Designing a nanobody against a Naegleria stress-response A/B barrel protein

How does a binder grip a mostly helical surface where small nonpolar side chains lie among lysines and carboxylates? It must shield the nonpolar groups from water while leaving the charges solvated or paired. This is the problem posed by our site on a stress-response A/B barrel domain-containing protein from Naegleria.

Target sequence: MSKKVDHVVFFKLREVSEEKEKELMEELNALPSKIEGVQTLTFGRNITPERAKGYNYALRATFDSREIIQKYAIHPDHVKVATKLKELFEAPPICLDWEY

Starting nanobody: QVQLVESGGGLVQAGGSLRLSCAASGRIFSVPLFGWFRQAPGKERDIVAAIRANDGKTYYADSVKGRFTISRDNAKNTVYLQMNSLKPEDTAVYYCNAVRPKSEGGGIDFSWGQGTQVTVSS

Here is the predicted structure of the unmutated complex.
């Protein structure tokens, strides 16, 4: 049985309307049902900003295996929402992937 | 380094057809996904269709399924978007896109063309 992967991304995004935030959350939360090998995904606004250095959103996903990292990255449904997020970046995101 | 040049846009009446072309050059053999995006005035750039390089599997936005077809000619290094049954809401600048994983730190890189205008009149 292959090791699973936790995928974590911290974002520094410019402020958006509540409607835009809801749209992004809905789109991201739908990815596990659209992309084979993505078990879970959560995306949320940071509630403890004091030590976050301006990073205000985070995403955590669980993948079935290491091979899913690249499949997820280039999957058209991910590419769709990644394009929207990229327009909002105020700094490069911080991304970590680890096996367990 | 991937260079993308779109062509084939123009003015067409509703119900008509257009075929967009995207000539690709540079380091194209390692690109896993090519796509077409569009951006209407006042709207975000959004994906329309994509084609996976290794097996030719296609993806379409719901708004264009059954009307648009993405295809690729490897010999000419060209990606096409056949657009049939065009509607006024298809009016947008259409962009060709090459999508590859970043070489470092995860994530994705986009290479974009300059765009081609499609205007559908009623």

Every structure and every effect on binding described here comes from computation, not experiment. Numbering is sequential along each chain and follows no antibody scheme.

At the start, the binder's L33, I47, A50 and Y59 surround target P76, while its F37, V99, I108 and F110 meet target V79. Framework residues E44 and D46 form salt bridges with target K20 and K80, respectively. Each round makes swaps in the incumbent, the best binder so far.

Round 1. Predicted consequence of L33I+G105F: greatly weakened binding. In the incumbent, L33 in CDR1 rests on target P76, and G105 in CDR3 grazes target C95. The variant has no reliable bound structure, and this round cannot divide the blame between its swaps.

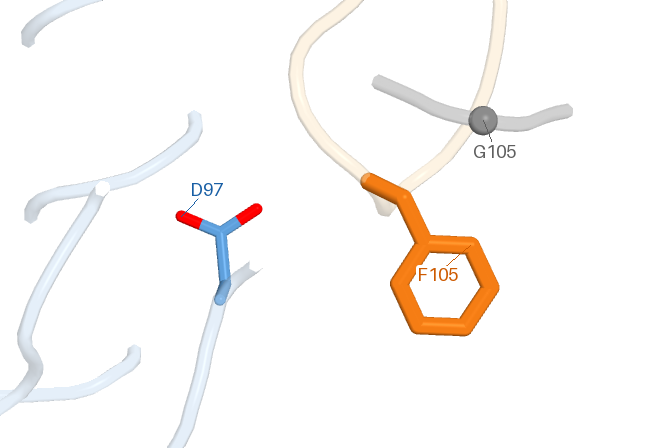
G105F near target D97, overlaid on the earlier pose, with the old side chain gray, the new one orange and target residues blue. Only one of the repeated predictions is pictured each time, with dashes for its possible hydrogen bonds; some don't hold up in repeat predictions, and the text doesn't count them.

Round 2. R100N+P101G leaves the nanobody a far weaker predicted binder. In CDR3, R100 only brushes target I74, whereas P101 lies against Q70 and I74. Losing the proline's nonpolar surface may matter, but the variant cannot be placed with confidence and neither swap is tested alone.

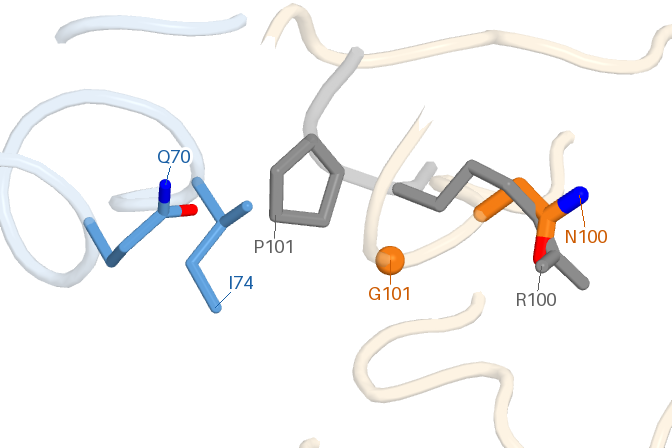
R100N+P101G overlaid on the earlier pose, with target Q70 and I74.

Round 3. Computationally, the binder carrying G107N binds much less favorably than the incumbent. G107 in CDR3 makes only glancing contact with target A73, yet with asparagine no dependable complex emerges. The contacts do not explain so large a loss.

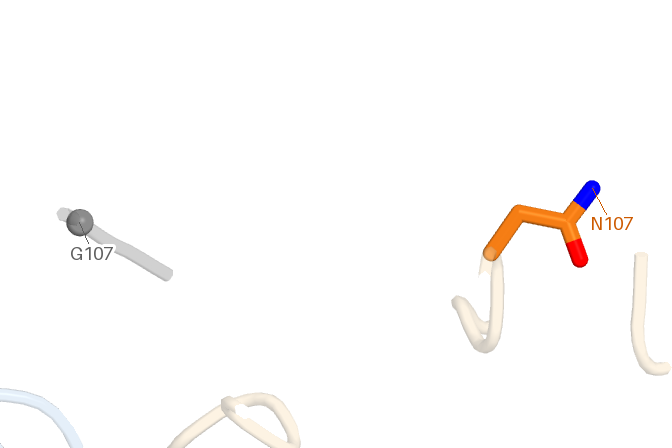
G107N overlaid on the earlier pose, with no target residue near enough to draw.

Round 4. Predicted consequence of K102V: essentially preserved binding. Neither lysine nor valine holds a steady target contact at this CDR3 position, which probably explains why the charge is dispensable. With no gain, the swap is not kept.

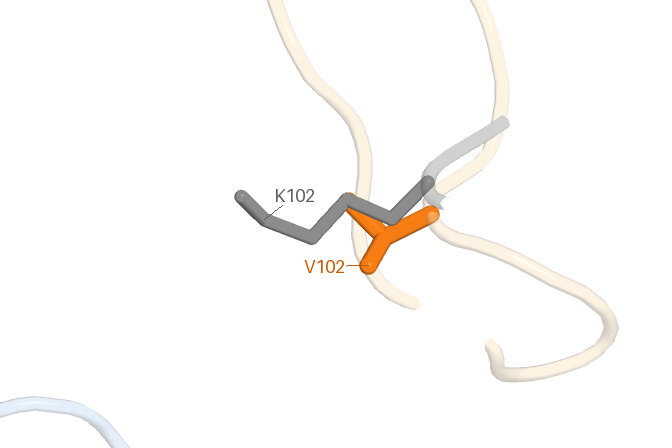
K102V, with no target residue near enough to draw.

Round 5. L33S+Y59L is expected to make a much weaker binder. L33 and the CDR2 residue Y59 both press on target P76. Serine is small and polar, and leucine lacks an aromatic face, so the pair may uncover the proline, though no trustworthy pose confirms it.

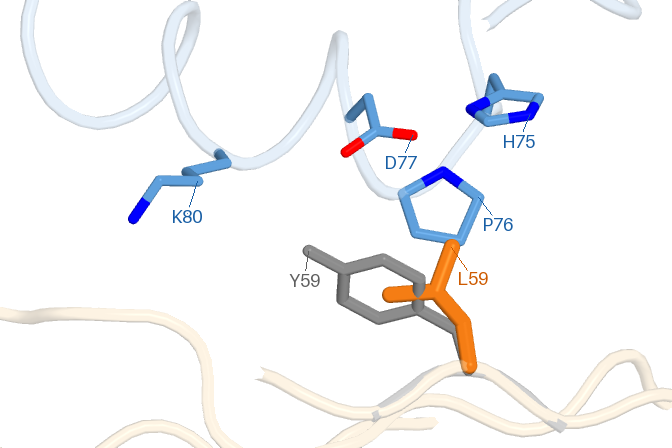
Y59L overlaid on the earlier pose, with target H75, P76, D77 and K80.

Round 6. Computationally, the binder carrying A50G+F110W compares unfavorably with the incumbent. Glycine in CDR2 loses alanine's contact with target P76. In CDR3, tryptophan meets the same target residues as phenylalanine, V79, T83 and K86, and binder V99 gains contact with target I74. The missing methyl or the larger ring could be responsible.

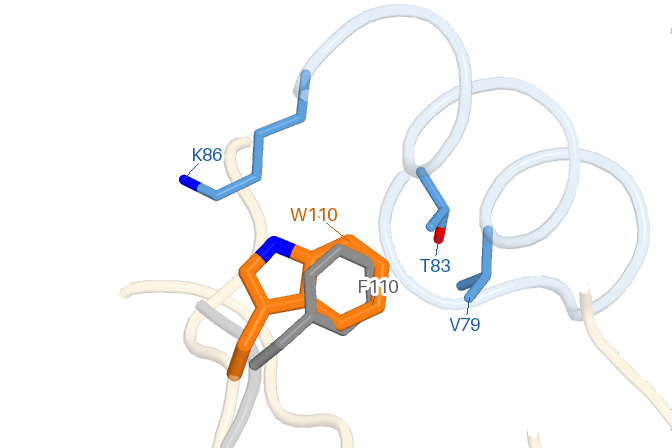
F110W with target V79, T83 and K86.

Round 7. Predicted consequence of L33I alone: sharply weakened binding. Leucine's contact with target P76 gives way to an uncertain pose. Isoleucine is similarly hydrophobic but branches nearer the backbone, suggesting that shape matters here. This swap could account for round 1 by itself, leaving the effect of G105F unknown.

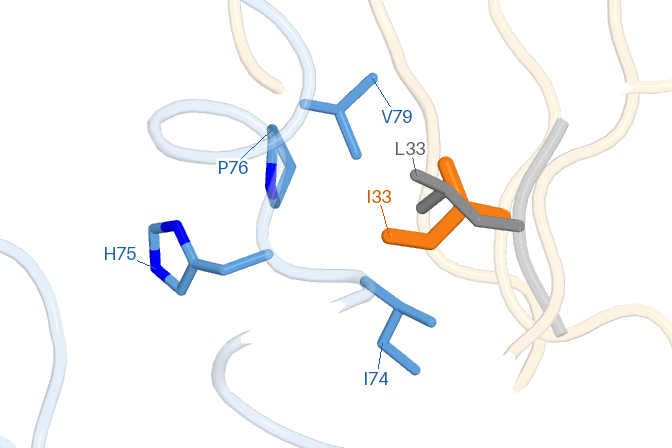
L33I with target I74, H75, P76 and V79.

Round 8. L33M+Y59A leaves a far weaker binder in the model. Both original residues touch target P76, and the variant finds no convincing placement. Methionine stays nonpolar but changes shape, while alanine removes an entire ring, so either could spoil the fit.

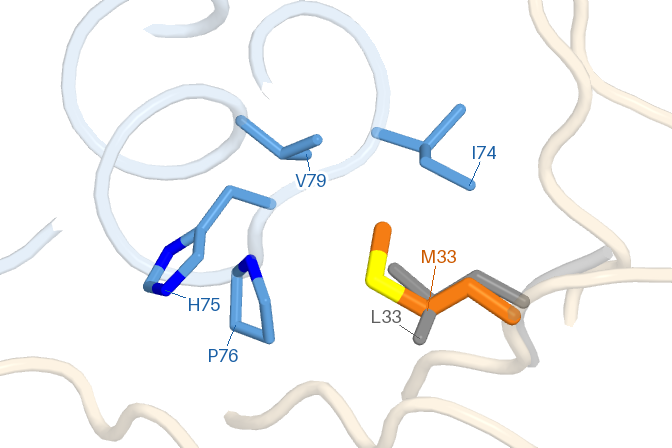
L33M with target I74, H75, P76 and V79.

Round 9. The binder carrying A50W is computed to bind far less well than the incumbent. Alanine's methyl sits against target P76, whereas tryptophan yields no reliable complex, plausibly through crowding. Together with round 6, this hints at a space suited to a small side chain.

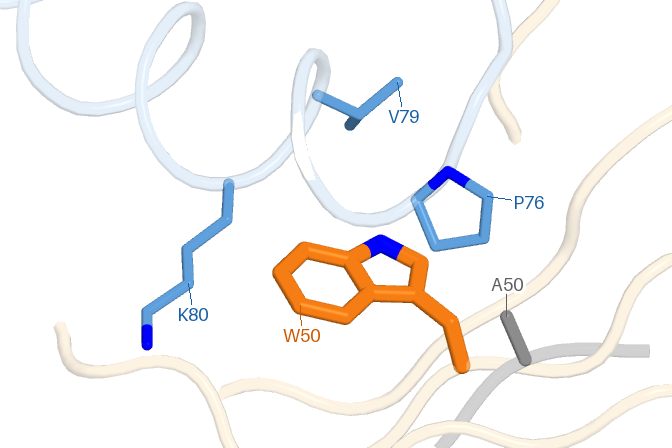
A50W with target P76, V79 and K80.

Round 10. Modelled consequence of V99Y: much weaker binding. V99 in CDR3 nestles against target V79, a match of compact nonpolar groups. Tyrosine may be too large for this spot, although the variant's pose is too uncertain to tell.

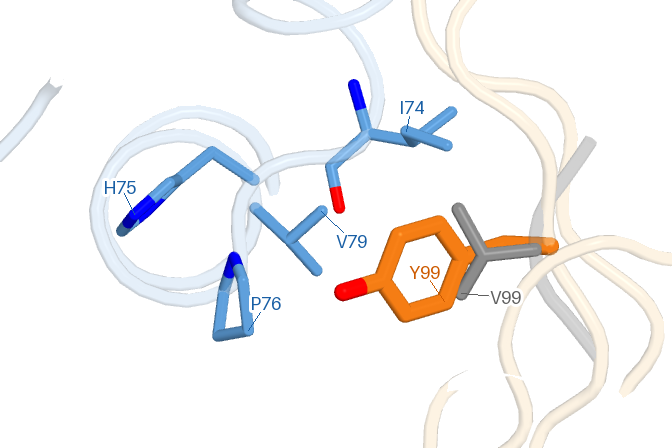
V99Y overlaid on the earlier pose, with target I74, H75, P76 and V79.

Round 11. L33R+Y59E gives a far weaker predicted binder. Both swaps put charges where the binder covers target P76, and no credible complex results. Burying charge beside a nonpolar ring costs hydration and returns little, a likely contributor here.

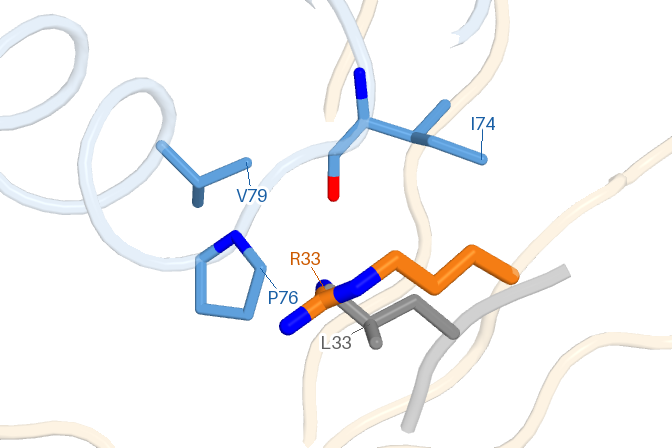
L33R with target I74, P76 and V79.

Round 12. Computationally, V99E+I108R binds much worse than the incumbent. Both original CDR3 residues contact target V79, and I108 also reaches A73. Charged groups presumably suit this nonpolar patch poorly, though their contacts cannot be assigned. The starting design remains the incumbent.

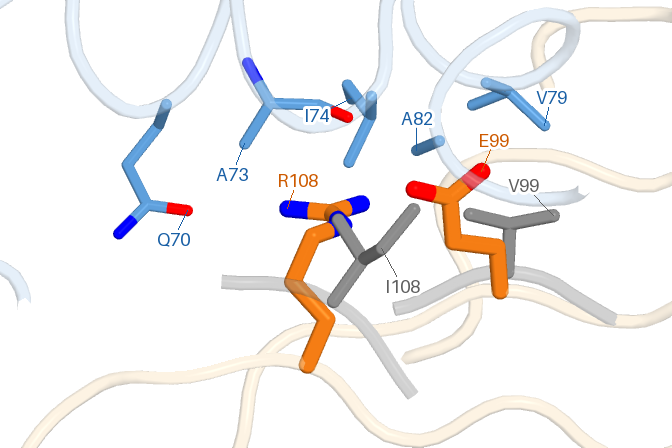
V99E+I108R overlaid on the earlier pose, with target Q70, A73, I74, V79 and A82.

Round 13. Predicted consequence of G105S+G107R: strengthened binding. In CDR3, position 105 trades a faint touch on target C95 for faint touches on I69 and D97, while R107 has no steady partner. Framework W112 gains contact with target T83, as binder P101 releases target I74 and binder I108 releases V79. The loop may be settling differently, but the contacts give no clear cause. Evidently position 107 need not be glycine, at least alongside S105. Both swaps enter the incumbent.

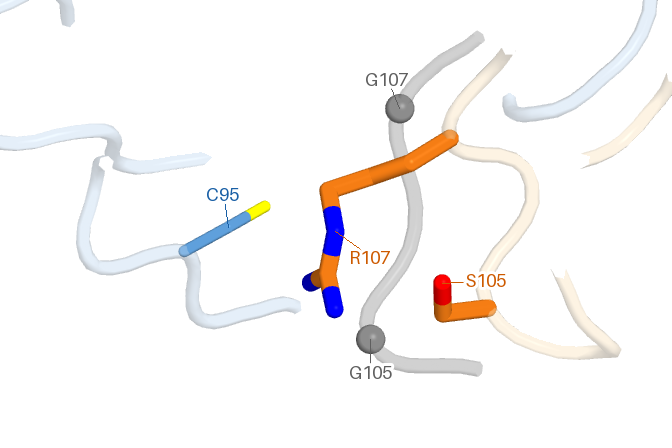
G105S+G107R near target C95, with the old binder overlaid on the new pose.

Round 14. Y59T+P101G leaves the nanobody a much weaker modelled binder. In the incumbent, Y59 covers target P76 and P101 meets Q70, while the variant has no secure placement. Both swaps remove packing surface, a plausible cause that cannot be pinned on either.

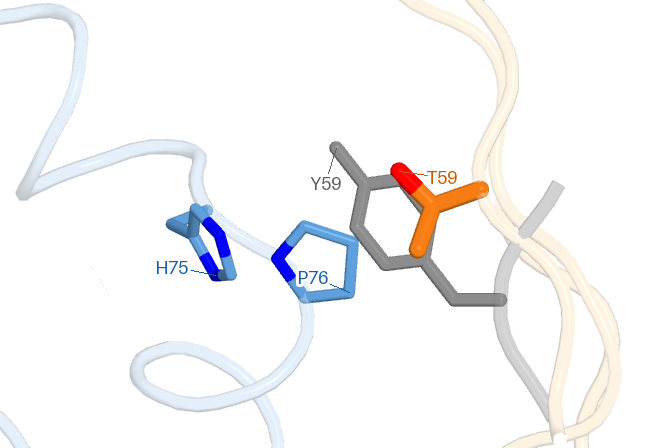
Y59T with target H75 and P76.

Round 15. The binder carrying L33Q+F110G is predicted to fall far short of the incumbent. Glutamine brings a polar amide to the position facing target P76, and glycine deletes the ring spanning target V79, T83 and K86. No reliable pose remains, consistent with disrupted nonpolar packing at either place.

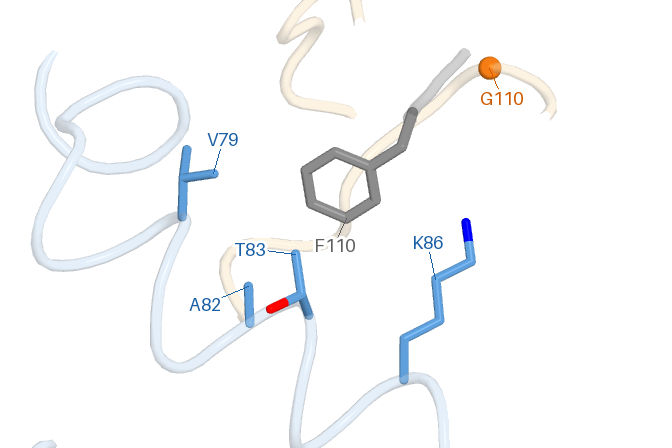
F110G overlaid on the earlier pose, with target V79, A82, T83 and K86.

Round 16. Computed consequence of I108V+D109A: greatly weakened binding. In the incumbent's CDR3, I108 leans on target A73 and D109 forms a salt bridge with K86. Valine has less reach and alanine has no charge. Either loss may explain why the variant lacks a well-defined complex.

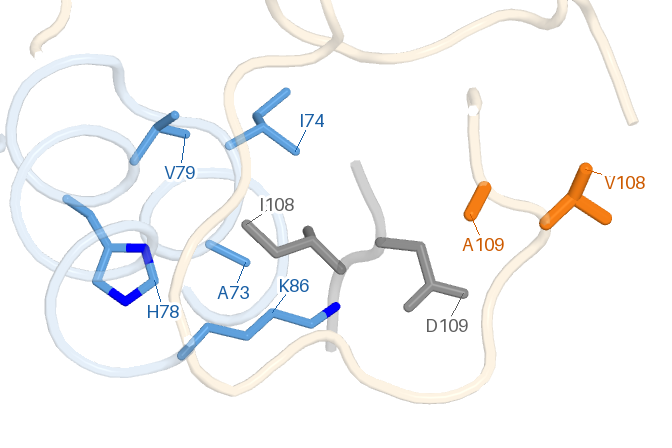
I108V+D109A overlaid on the earlier pose, with target A73, I74, H78, V79 and K86.

Round 17. R52Y leaves the nanobody a stronger predicted binder. Arginine at this CDR2 position has no lasting target contact, whereas tyrosine lies against I74 and P76. Binder Y59 also gains packing and a hydrogen bond with target D77. This single swap earns the credit, probably because its ring extends the nonpolar cover around the proline, and it joins the incumbent.

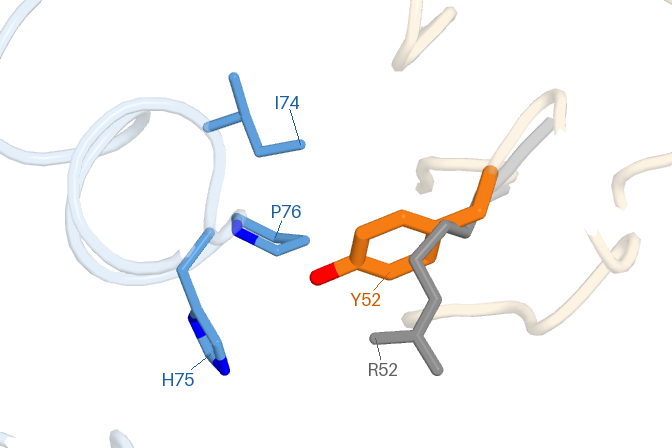
R52Y with target I74, H75 and P76.

Round 18. Computationally, the binder carrying P32S+P101L binds more favorably than the incumbent. In CDR1, serine keeps proline's contact with target I74. In CDR3, P101 by now only skims target Q70, whereas leucine settles against both Q70 and I74. Framework F37 loses its contact with target V79. Leucine's reach is a plausible explanation, but the swaps are not separated, and both are kept.

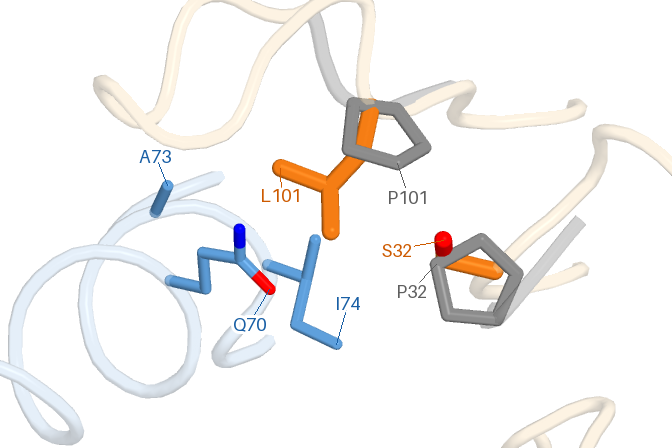
P32S+P101L with target Q70, A73 and I74.

The best design overall carries P32S+R52Y+P101L+G105S+G107R. It is predicted to bind far better than the start, with a confidently modelled interface.

Final sequence: QVQLVESGGGLVQAGGSLRLSCAASGRIFSVSLFGWFRQAPGKERDIVAAIYANDGKTYYADSVKGRFTISRDNAKNTVYLQMNSLKPEDTAVYYCNAVRLKSESGRIDFSWGQGTQVTVSS

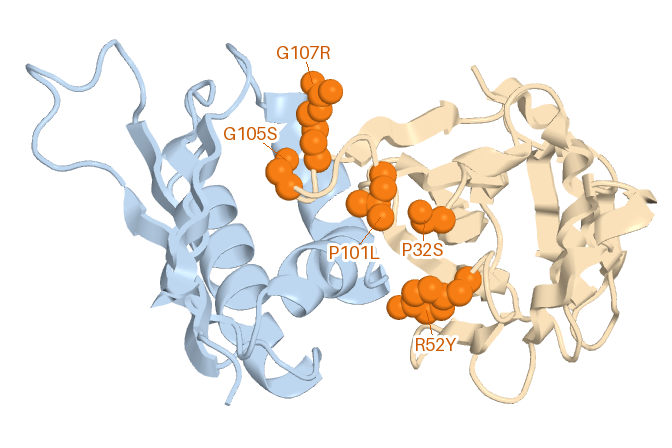
The final complex, with the target pale blue, the binder pale orange and side chains that differ from the start as orange spheres.

What does this target want? The predictions favor a closely fitted, largely nonpolar cover over target I74 and P76. The binder surrounds the proline with leucine at 33, isoleucine at 47, a small alanine at 50 and tyrosines at 52 and 59, the last also hydrogen-bonding to target D77. Its Y52, S32 and L101 attend to I74.

Along the adjoining surface, the favored binder sets I108 against target A73, compact V99 against V79, and aromatic F37, F110 and W112 around T83. Its acidic residues pair with target lysines: E44 with K20 and K84, D46 with K80, and D109 with K86. Binder S105 and R107 are favored as a pair despite little direct contact.

The predictions argue against bulky rings at binder positions 50 and 99, isoleucine at 33, and G107N on its own. Less directly, since the evidence comes from paired swaps, they discourage placing charges against the nonpolar patch or trimming the side chains at 59, 101 and 108 to 110.